# Minibinder variants against Guyparkeria 3-hydroxylacyl-ACP dehydratase

The target is 3-hydroxylacyl-ACP dehydratase from Guyparkeria.

Target sequence: MPTDLTSLDGPAICKRLPHHGDVCQIERIVSADETRLVAETRAHQRDDNPLCVGGQLGAFAGVEMAGQSMALHLALQSNDNAPAGEGMITRASGLNPRVERLDELPGPLRITVTCEAHAGEMARYGFTLEHERAVILDGGLSVWLTNGI

Starting binder: EEKVEFKINNDAPPDPVPVKNIRLELSPSIEDGKKVIVAKVFNSSGYELLRAVAPLTPKGFHKVLAAAFQFMDEYVKRGGKPPSEEEFEEYISQ

The predicted pose of the binder on its target:
């Protein structure tokens, strides 16, 4: 890797995402390998988070945090500076929250995404969202990897 | 303005508590000749609880996601019962 991913700041990470110039949920890549990416964020504490409703960020907003982490991992696997295609979450399944809301949680959230399958234009990942080493949301994601609609 | 239109299925059987295995599906589509993004939320038994639709634009995509996440949060908070459409309209207009 010509770039040290763990040194990228939030704006630099956001530029690597295919579709969300104004909705970056990820602030730091902690580690990444061929099957996993671990990210970190405090975006749940930002008042301007576009996923907030009524000034609150619900637990299921973590699905988008996981989706963006998955997109970053897919981009690294392609070893491609240009988007191979837009990643769009087509299914988030097996979703199990353990908290009601994210916005009042102190300190960072940790996102782990693990590639379980990548075949053709489809990829499947498992994910966990943690706060202080406790899982607060987990599930699975499927994405369509084409330049679709 | 990007407006979310939605329908809630009040006839779905209630989920057991604690609520687990909620599923969200996103699909691009064409409705009345216009490109849209459709979000559907399903309970653990596979019944559709919510269908939400917005224009297929970056703003519409974020709004339909926010609406779907809000629905899922309320559904869990209510112990596996959807909000009424009137209540939900209030939530997503905040």
């Amino acid at each position: 890797m010509p770039t040290d991913l763990t040194s990228l700041d939030g704006p630099a990470i956001c530029k690597r995402l295919p579709h969300h110039g104004d909705v970056c949920q990820i602030e730091r890549i902690v580690s990444a390998d061929e099957t996993r990416l671990v990210a970190e964020t405090r975006a749940h504490q930002r008042d301007d988070n576009p996923l907030c409703v009524g000034g609150q960020l619900g637990a299921f907003a973590g699905v988008e945090m996981a989706g963006q982490s998955m997109a970053l991992h897919l981009a690294l696997q392609s070893n491609d500076n240009a988007p191979a295609g837009e990643g769009m979450i087509t299914r988030a399944s097996g979703l199990n929250p353990r908290v009601e809301r994210l916005d009042e949680l102190p300190g960072p959230l940790r996102i782990t995404v693990t590639c379980e399958a990548h075949a053709g234009e489809m990829a499947r990942y498992g994910f966990t969202l943690e706060h202080e080493r406790a899982v607060i949301l987990d599930g699975g994601l499927s994405v369509w990897l084409t330049n679709g609609i | 303005e990007e407006k979310v239109e939605f329908k809630i299925n009040n006839d779905a059987p209630p989920d057991p508590v604690p609520v687990k295995n909620i599923r969200l599906e996103l699909s691009p589509s064409i409705e009345d000749g216009k490109k849209v993004i459709v979000a559907k939320v399903f309970n653990s038994s596979g019944y559709e609880l919510l269908r939400a639709v917005a224009p297929l634009t970056p703003k519409g995509f974020h709004k339909v996601l926010a609406a779907a996440f809000q629905f899922m949060d309320e559904y869990v908070k209510r112990g596996g019962k959807p909000p009424s459409e009137e209540e939900f309209e209030e939530y997503i207009s905040q």

All structures and effects on binding described here are computed predictions, not measurements.

1. L26M+D73V leaves predicted affinity about level with the starting design, which is retained. In binder strand 2, M26 keeps the backbone hydrogen bond to target T90 but loses contact with target I89. In binder helix 1, V73 trades aspartate's hydrogen bonds to the backbone of target A59 and F60 for nonpolar contact with F60, which may compensate.

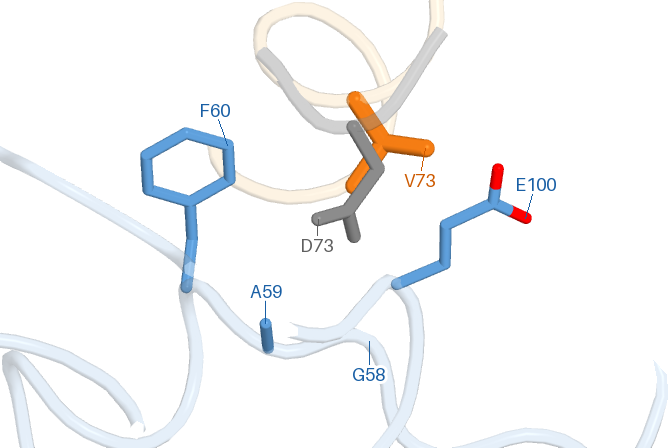
D73V beside target G58, A59, F60 and E100, with the old side chain gray, the new one orange and target residues blue. Only one of the repeated predictions is pictured each time, with dashes for its possible hydrogen bonds; the text counts only contacts that most of the models share.

2. N21T+F69Y underperforms the starting design in silico and is dropped. On strand 2, T21 loses asparagine's contacts with target G94, L95 and N96, including backbone hydrogen bonds. On helix 1, Y69 stays among target L51, F60, A61, V63 and E64 and adds hydrogen bonding to E64. Either weaker strand pairing or a hydroxyl in this largely nonpolar pocket could be responsible.

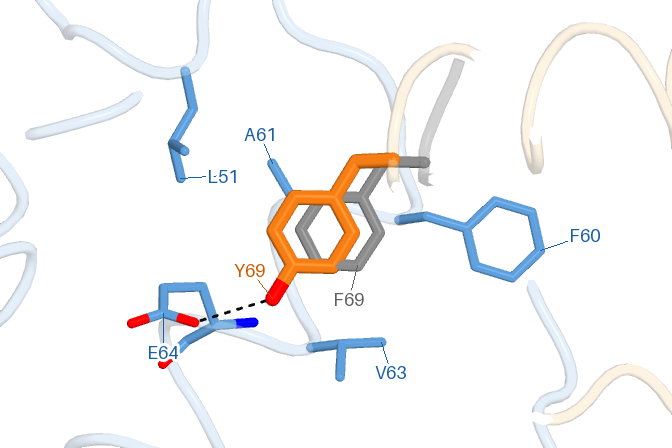
F69Y among target L51, F60, A61, V63 and E64.

3. With L24I+F69K, predicted affinity is far lower, and the starting design stays. The mutant cannot be placed reliably on the target, so its contacts are unknown. Binder L24 had paired with target A92 through its backbone, whereas F69 had filled the nonpolar pocket. The cost of burying a charged lysine there is a plausible cause.

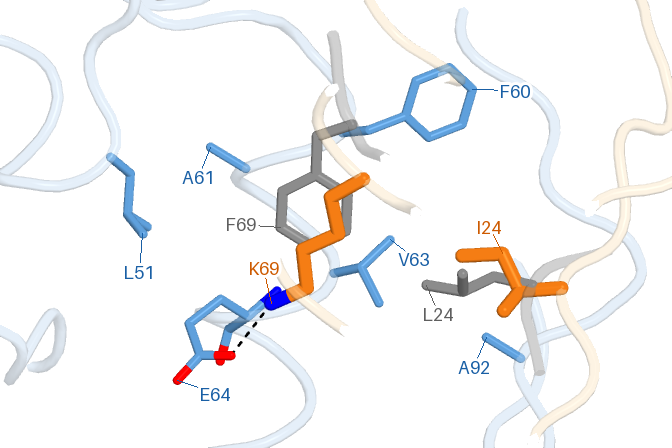
L24I+F69K with target L51, F60, V63, E64 and A92.

4. E25F+L26P underperforms by a wide margin in silico and is discarded. On strand 2, F25 still touches target R91 but cannot form glutamate's salt bridge. P26 lies against target T90 and R91, but the backbone hydrogen bond to T90 disappears, consistent with proline lacking an amide hydrogen. Both losses may contribute.

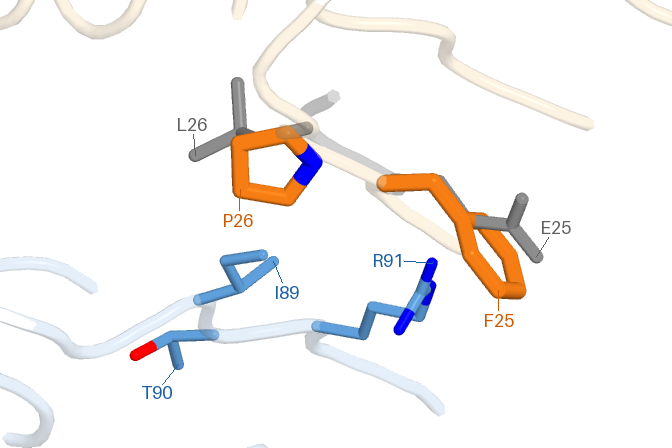
E25F+L26P alongside target I89, T90 and R91.

5. For I37L+D73T, predicted affinity is higher, making this mutant the best design so far. In strand 3, L37 loses isoleucine's marginal contact with target M88. T73 gives up aspartate's hydrogen bonds and only grazes target G58 and F60, while binder A66 gains contact with target L51. That gain also appeared in mutant 1, so the contacts do not readily explain the improvement.

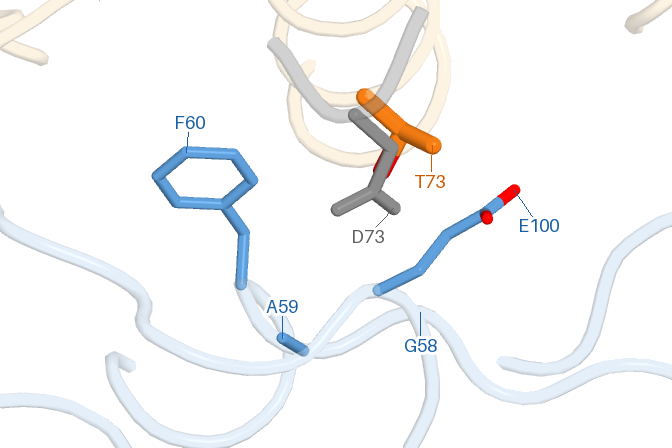
D73T near target G58, A59, F60 and E100.

6. L24I+K35R performs about as well in silico as the best design so far and is not adopted. I24 keeps the backbone bond to target A92 and adds packing against it, while neither lysine nor arginine at position 35, in strand 3, steadily touches the target. Tolerance of isoleucine here points toward F69K as the main liability in mutant 3.

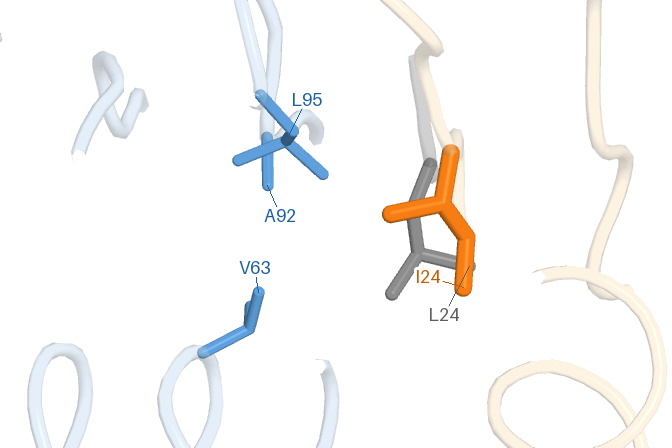
L24I with target V63, A92 and L95.

7. Q70Y+T73E lowers predicted affinity and is set aside. In helix 1, Y70 loses glutamine's contact with target V53, although binder Y91 now meets that residue. E73 rests against target G58 and F60 and hydrogen-bonds to the G58 backbone. A long, charged side chain may fit poorly there, but the two effects are not separated.

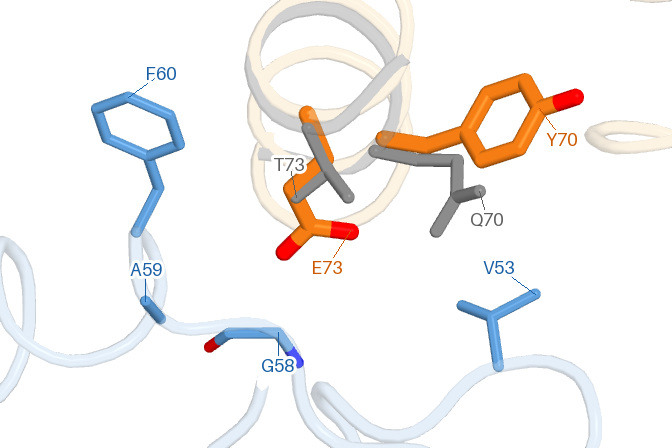
Q70Y+T73E beside target V53, G58, A59 and F60.

8. K20R+F61V makes little difference to predicted affinity, and neither replacement is kept. Binder loop position 20 remains at the fringe of target L95 and N96. In helix 1, the smaller V61 loses phenylalanine's contacts with target H19 and E64, suggesting that this ring contributes little.

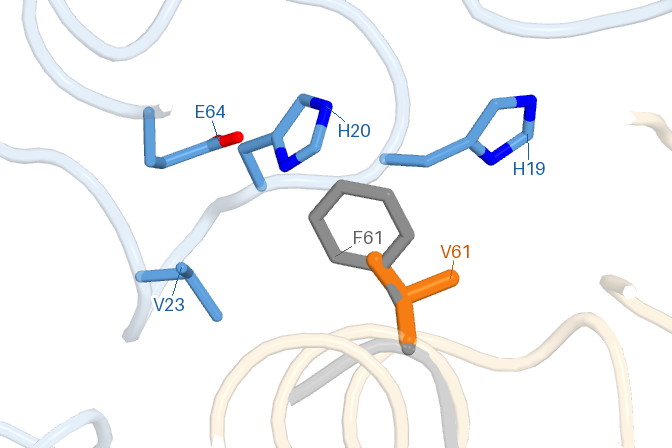
F61V near target H19, H20, V23 and E64.

9. After L24M+E25R, predicted affinity is essentially unchanged, so the best design so far stands. M24 preserves the backbone bond to target A92. R25 lies against target I89 and R91, replacing a salt bridge with neighbouring positive charges. A new backbone hydrogen bond between binder I22 and target G94 may offset that cost.

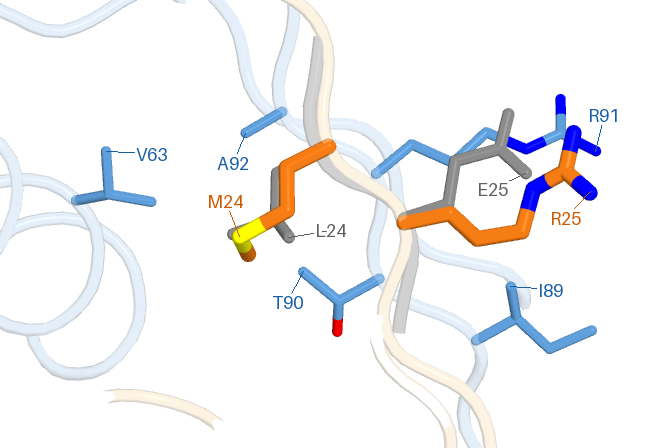
L24M+E25R with target V63, I89, T90, R91 and A92.

10. F61Y+H62T outperforms the best design so far in silico, and both helix 1 replacements are carried forward. Y61 exchanges contact with target H19 for H20 and V23, and adds a hydrogen bond to target E64. T62 retains target V23 and P50 but loses D22, while binder I30 reaches target I149. A polar partner for E64 plausibly helps, though neither replacement is tested alone.

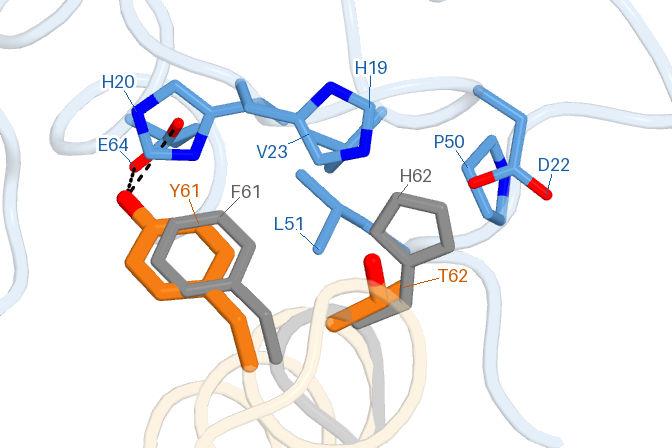
F61Y+H62T among target H19, H20, D22, V23, P50 and E64.

11. Y61R+V64L raises predicted affinity and becomes the best design so far. R61 forms a salt bridge with target E64 in place of tyrosine's packing and hydrogen bond, and binder I30 loses target I149. Position 64 of binder helix 1 has no stable target contact before or after. Charge pairing is the visible explanation, but leucine, which favors helices more than valine does, may also contribute.

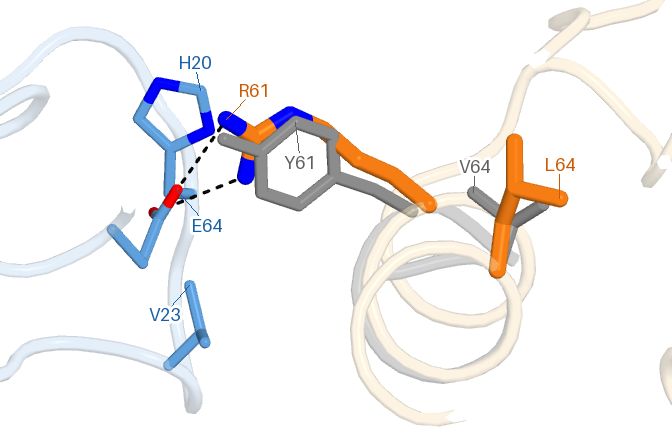
Y61R+V64L with target H20, V23 and E64.

12. Q70Y+T73D roughly matches the best design so far in silico and is not retained. Y70 keeps the contact with target V53, joined by binder Y91. D73 restores hydrogen bonds to the backbone of target A59 and F60 without net benefit. Compared with mutant 7, this hints that aspartate fits more easily than glutamate, although the backgrounds differ.

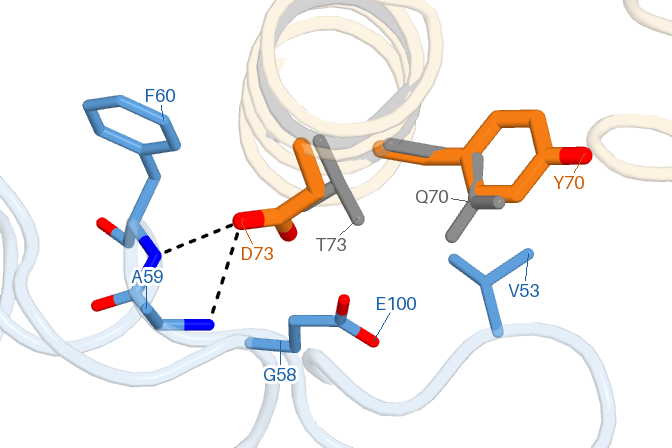
Q70Y+T73D near target V53, G58, A59 and F60.

13. With S29A+K81I, predicted affinity holds steady, and the pair is left out. A29, in strand 2, gains only a glancing contact with target I149, and binder loop position 81 makes no lasting contact with either side chain. Both positions appear peripheral.

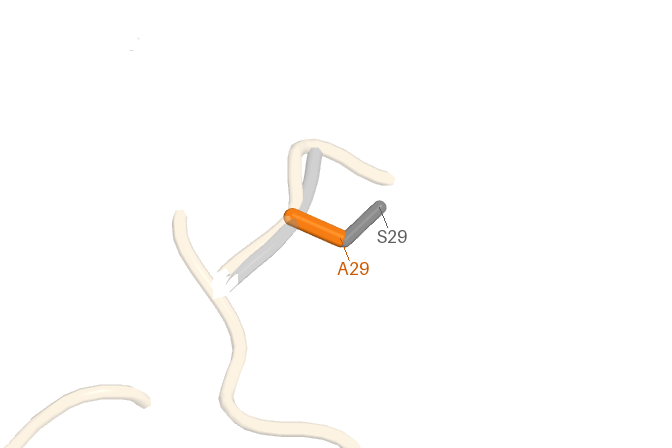
S29A, with no target residue close enough to draw.

14. L26M+Y91F is neutral in silico and is not carried forward. M26 maintains the backbone bond to target T90, which proline lost in mutant 4. In binder helix 2, F91 only brushes target V53, as tyrosine did. A new contact between binder S27 and target I89 brings no evident advantage.

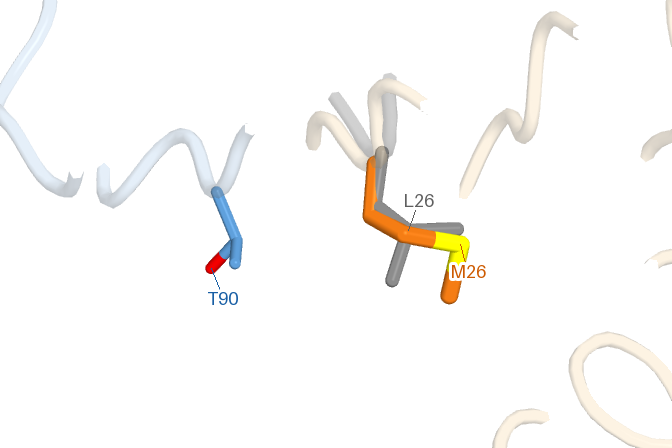
L26M beside target T90.

15. R61A+F69D gives far lower predicted affinity and is rejected. A61 cannot form the salt bridge to target E64, and the binder shifts to a different pose. D69 contacts target G58 and F60 and hydrogen-bonds to the backbone of target A59 and F60, abandoning most of the pocket. This fits a pocket that disfavors charge, though the lost salt bridge may share responsibility.

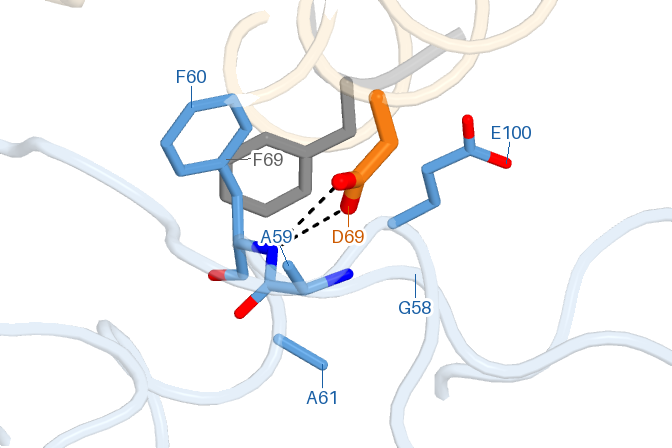
F69D with target G58, A59, F60, A61 and E100, the old binder laid onto the new pose.

16. For F69L+Q70F, predicted affinity is about the same, and the best design so far remains. L69 reaches only target L51 and F60 within the pocket, while F70 maintains contact with target V53. Binder T73, V76 and Y91 gain packing with target G58, P97 and G54, respectively. A smaller hydrophobic residue at position 69 seems acceptable, perhaps helped by these additions.

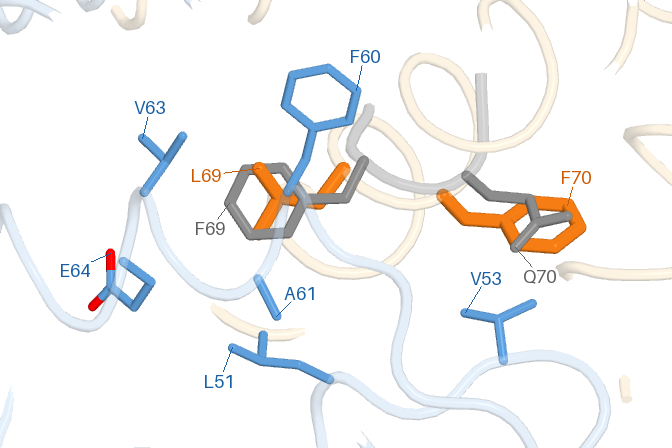
F69L+Q70F among target L51, V53, F60, A61, V63 and E64.

17. I22M+R23K produces no appreciable change in predicted affinity and is not adopted. On strand 2, M22 loses isoleucine's contact with target F60 but keeps the backbone bond to target L95 and adds one to G94. K23, like arginine, lies against target R91 and S93, with its positive charge close to R91. Preserved strand pairing may explain the tolerance.

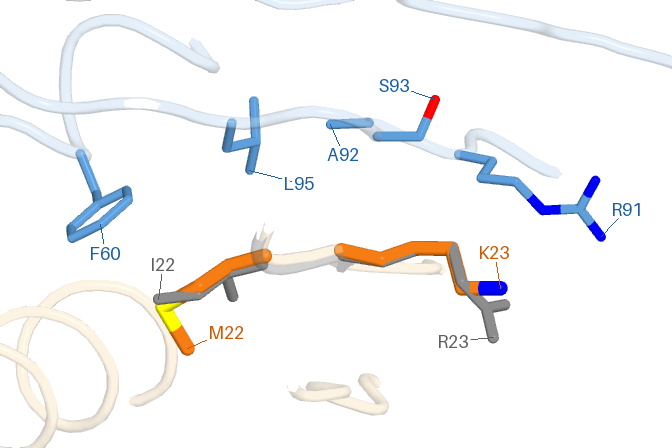
I22M+R23K alongside target F60, R91, S93 and L95.

The best design overall is mutant 11, which carries I37L+F61R+H62T+V64L+D73T relative to the start. It far outperforms the starting design in silico, and its interface is predicted with confidence.

Final binder: EEKVEFKINNDAPPDPVPVKNIRLELSPSIEDGKKVLVAKVFNSSGYELLRAVAPLTPKGRTKLLAAAFQFMTEYVKRGGKPPSEEEFEEYISQ

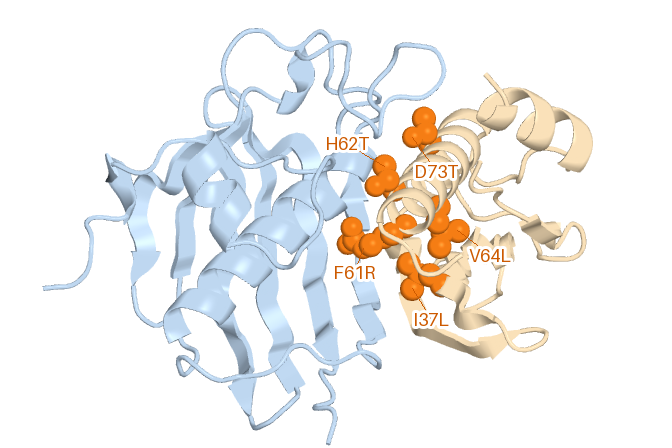
The final complex, with the target pale blue, the binder pale orange and side chains that differ from the start as orange spheres.

The predictions favor a binder that combines strand pairing with a nonpolar helix face. Binder positions 21, 22, 24 and 26 form backbone hydrogen bonds with target T90, A92 and L95. The aliphatic and methionine exchanges tried at 22, 24 and 26 are tolerated, whereas the mutants containing T21 or P26 lose pairing and underperform in silico. Binder E25 pairs with target R91, but that salt bridge appears replaceable.

On helix 1, the predictions favor a hydrophobic residue at position 69, phenylalanine or leucine, against target L51 and F60, supported by binder A66, M72 and V76. Charged residues at 69 are best avoided, and tyrosine is doubtful. Position 61 appears to prefer a polar partner for target E64, with arginine in the best design. Position 73 accepts threonine, valine or aspartate, while glutamate is suspect. Binder L37, T62, L64 and T73, like R61, arrived in paired replacements, so their individual contributions to predicted affinity remain unresolved.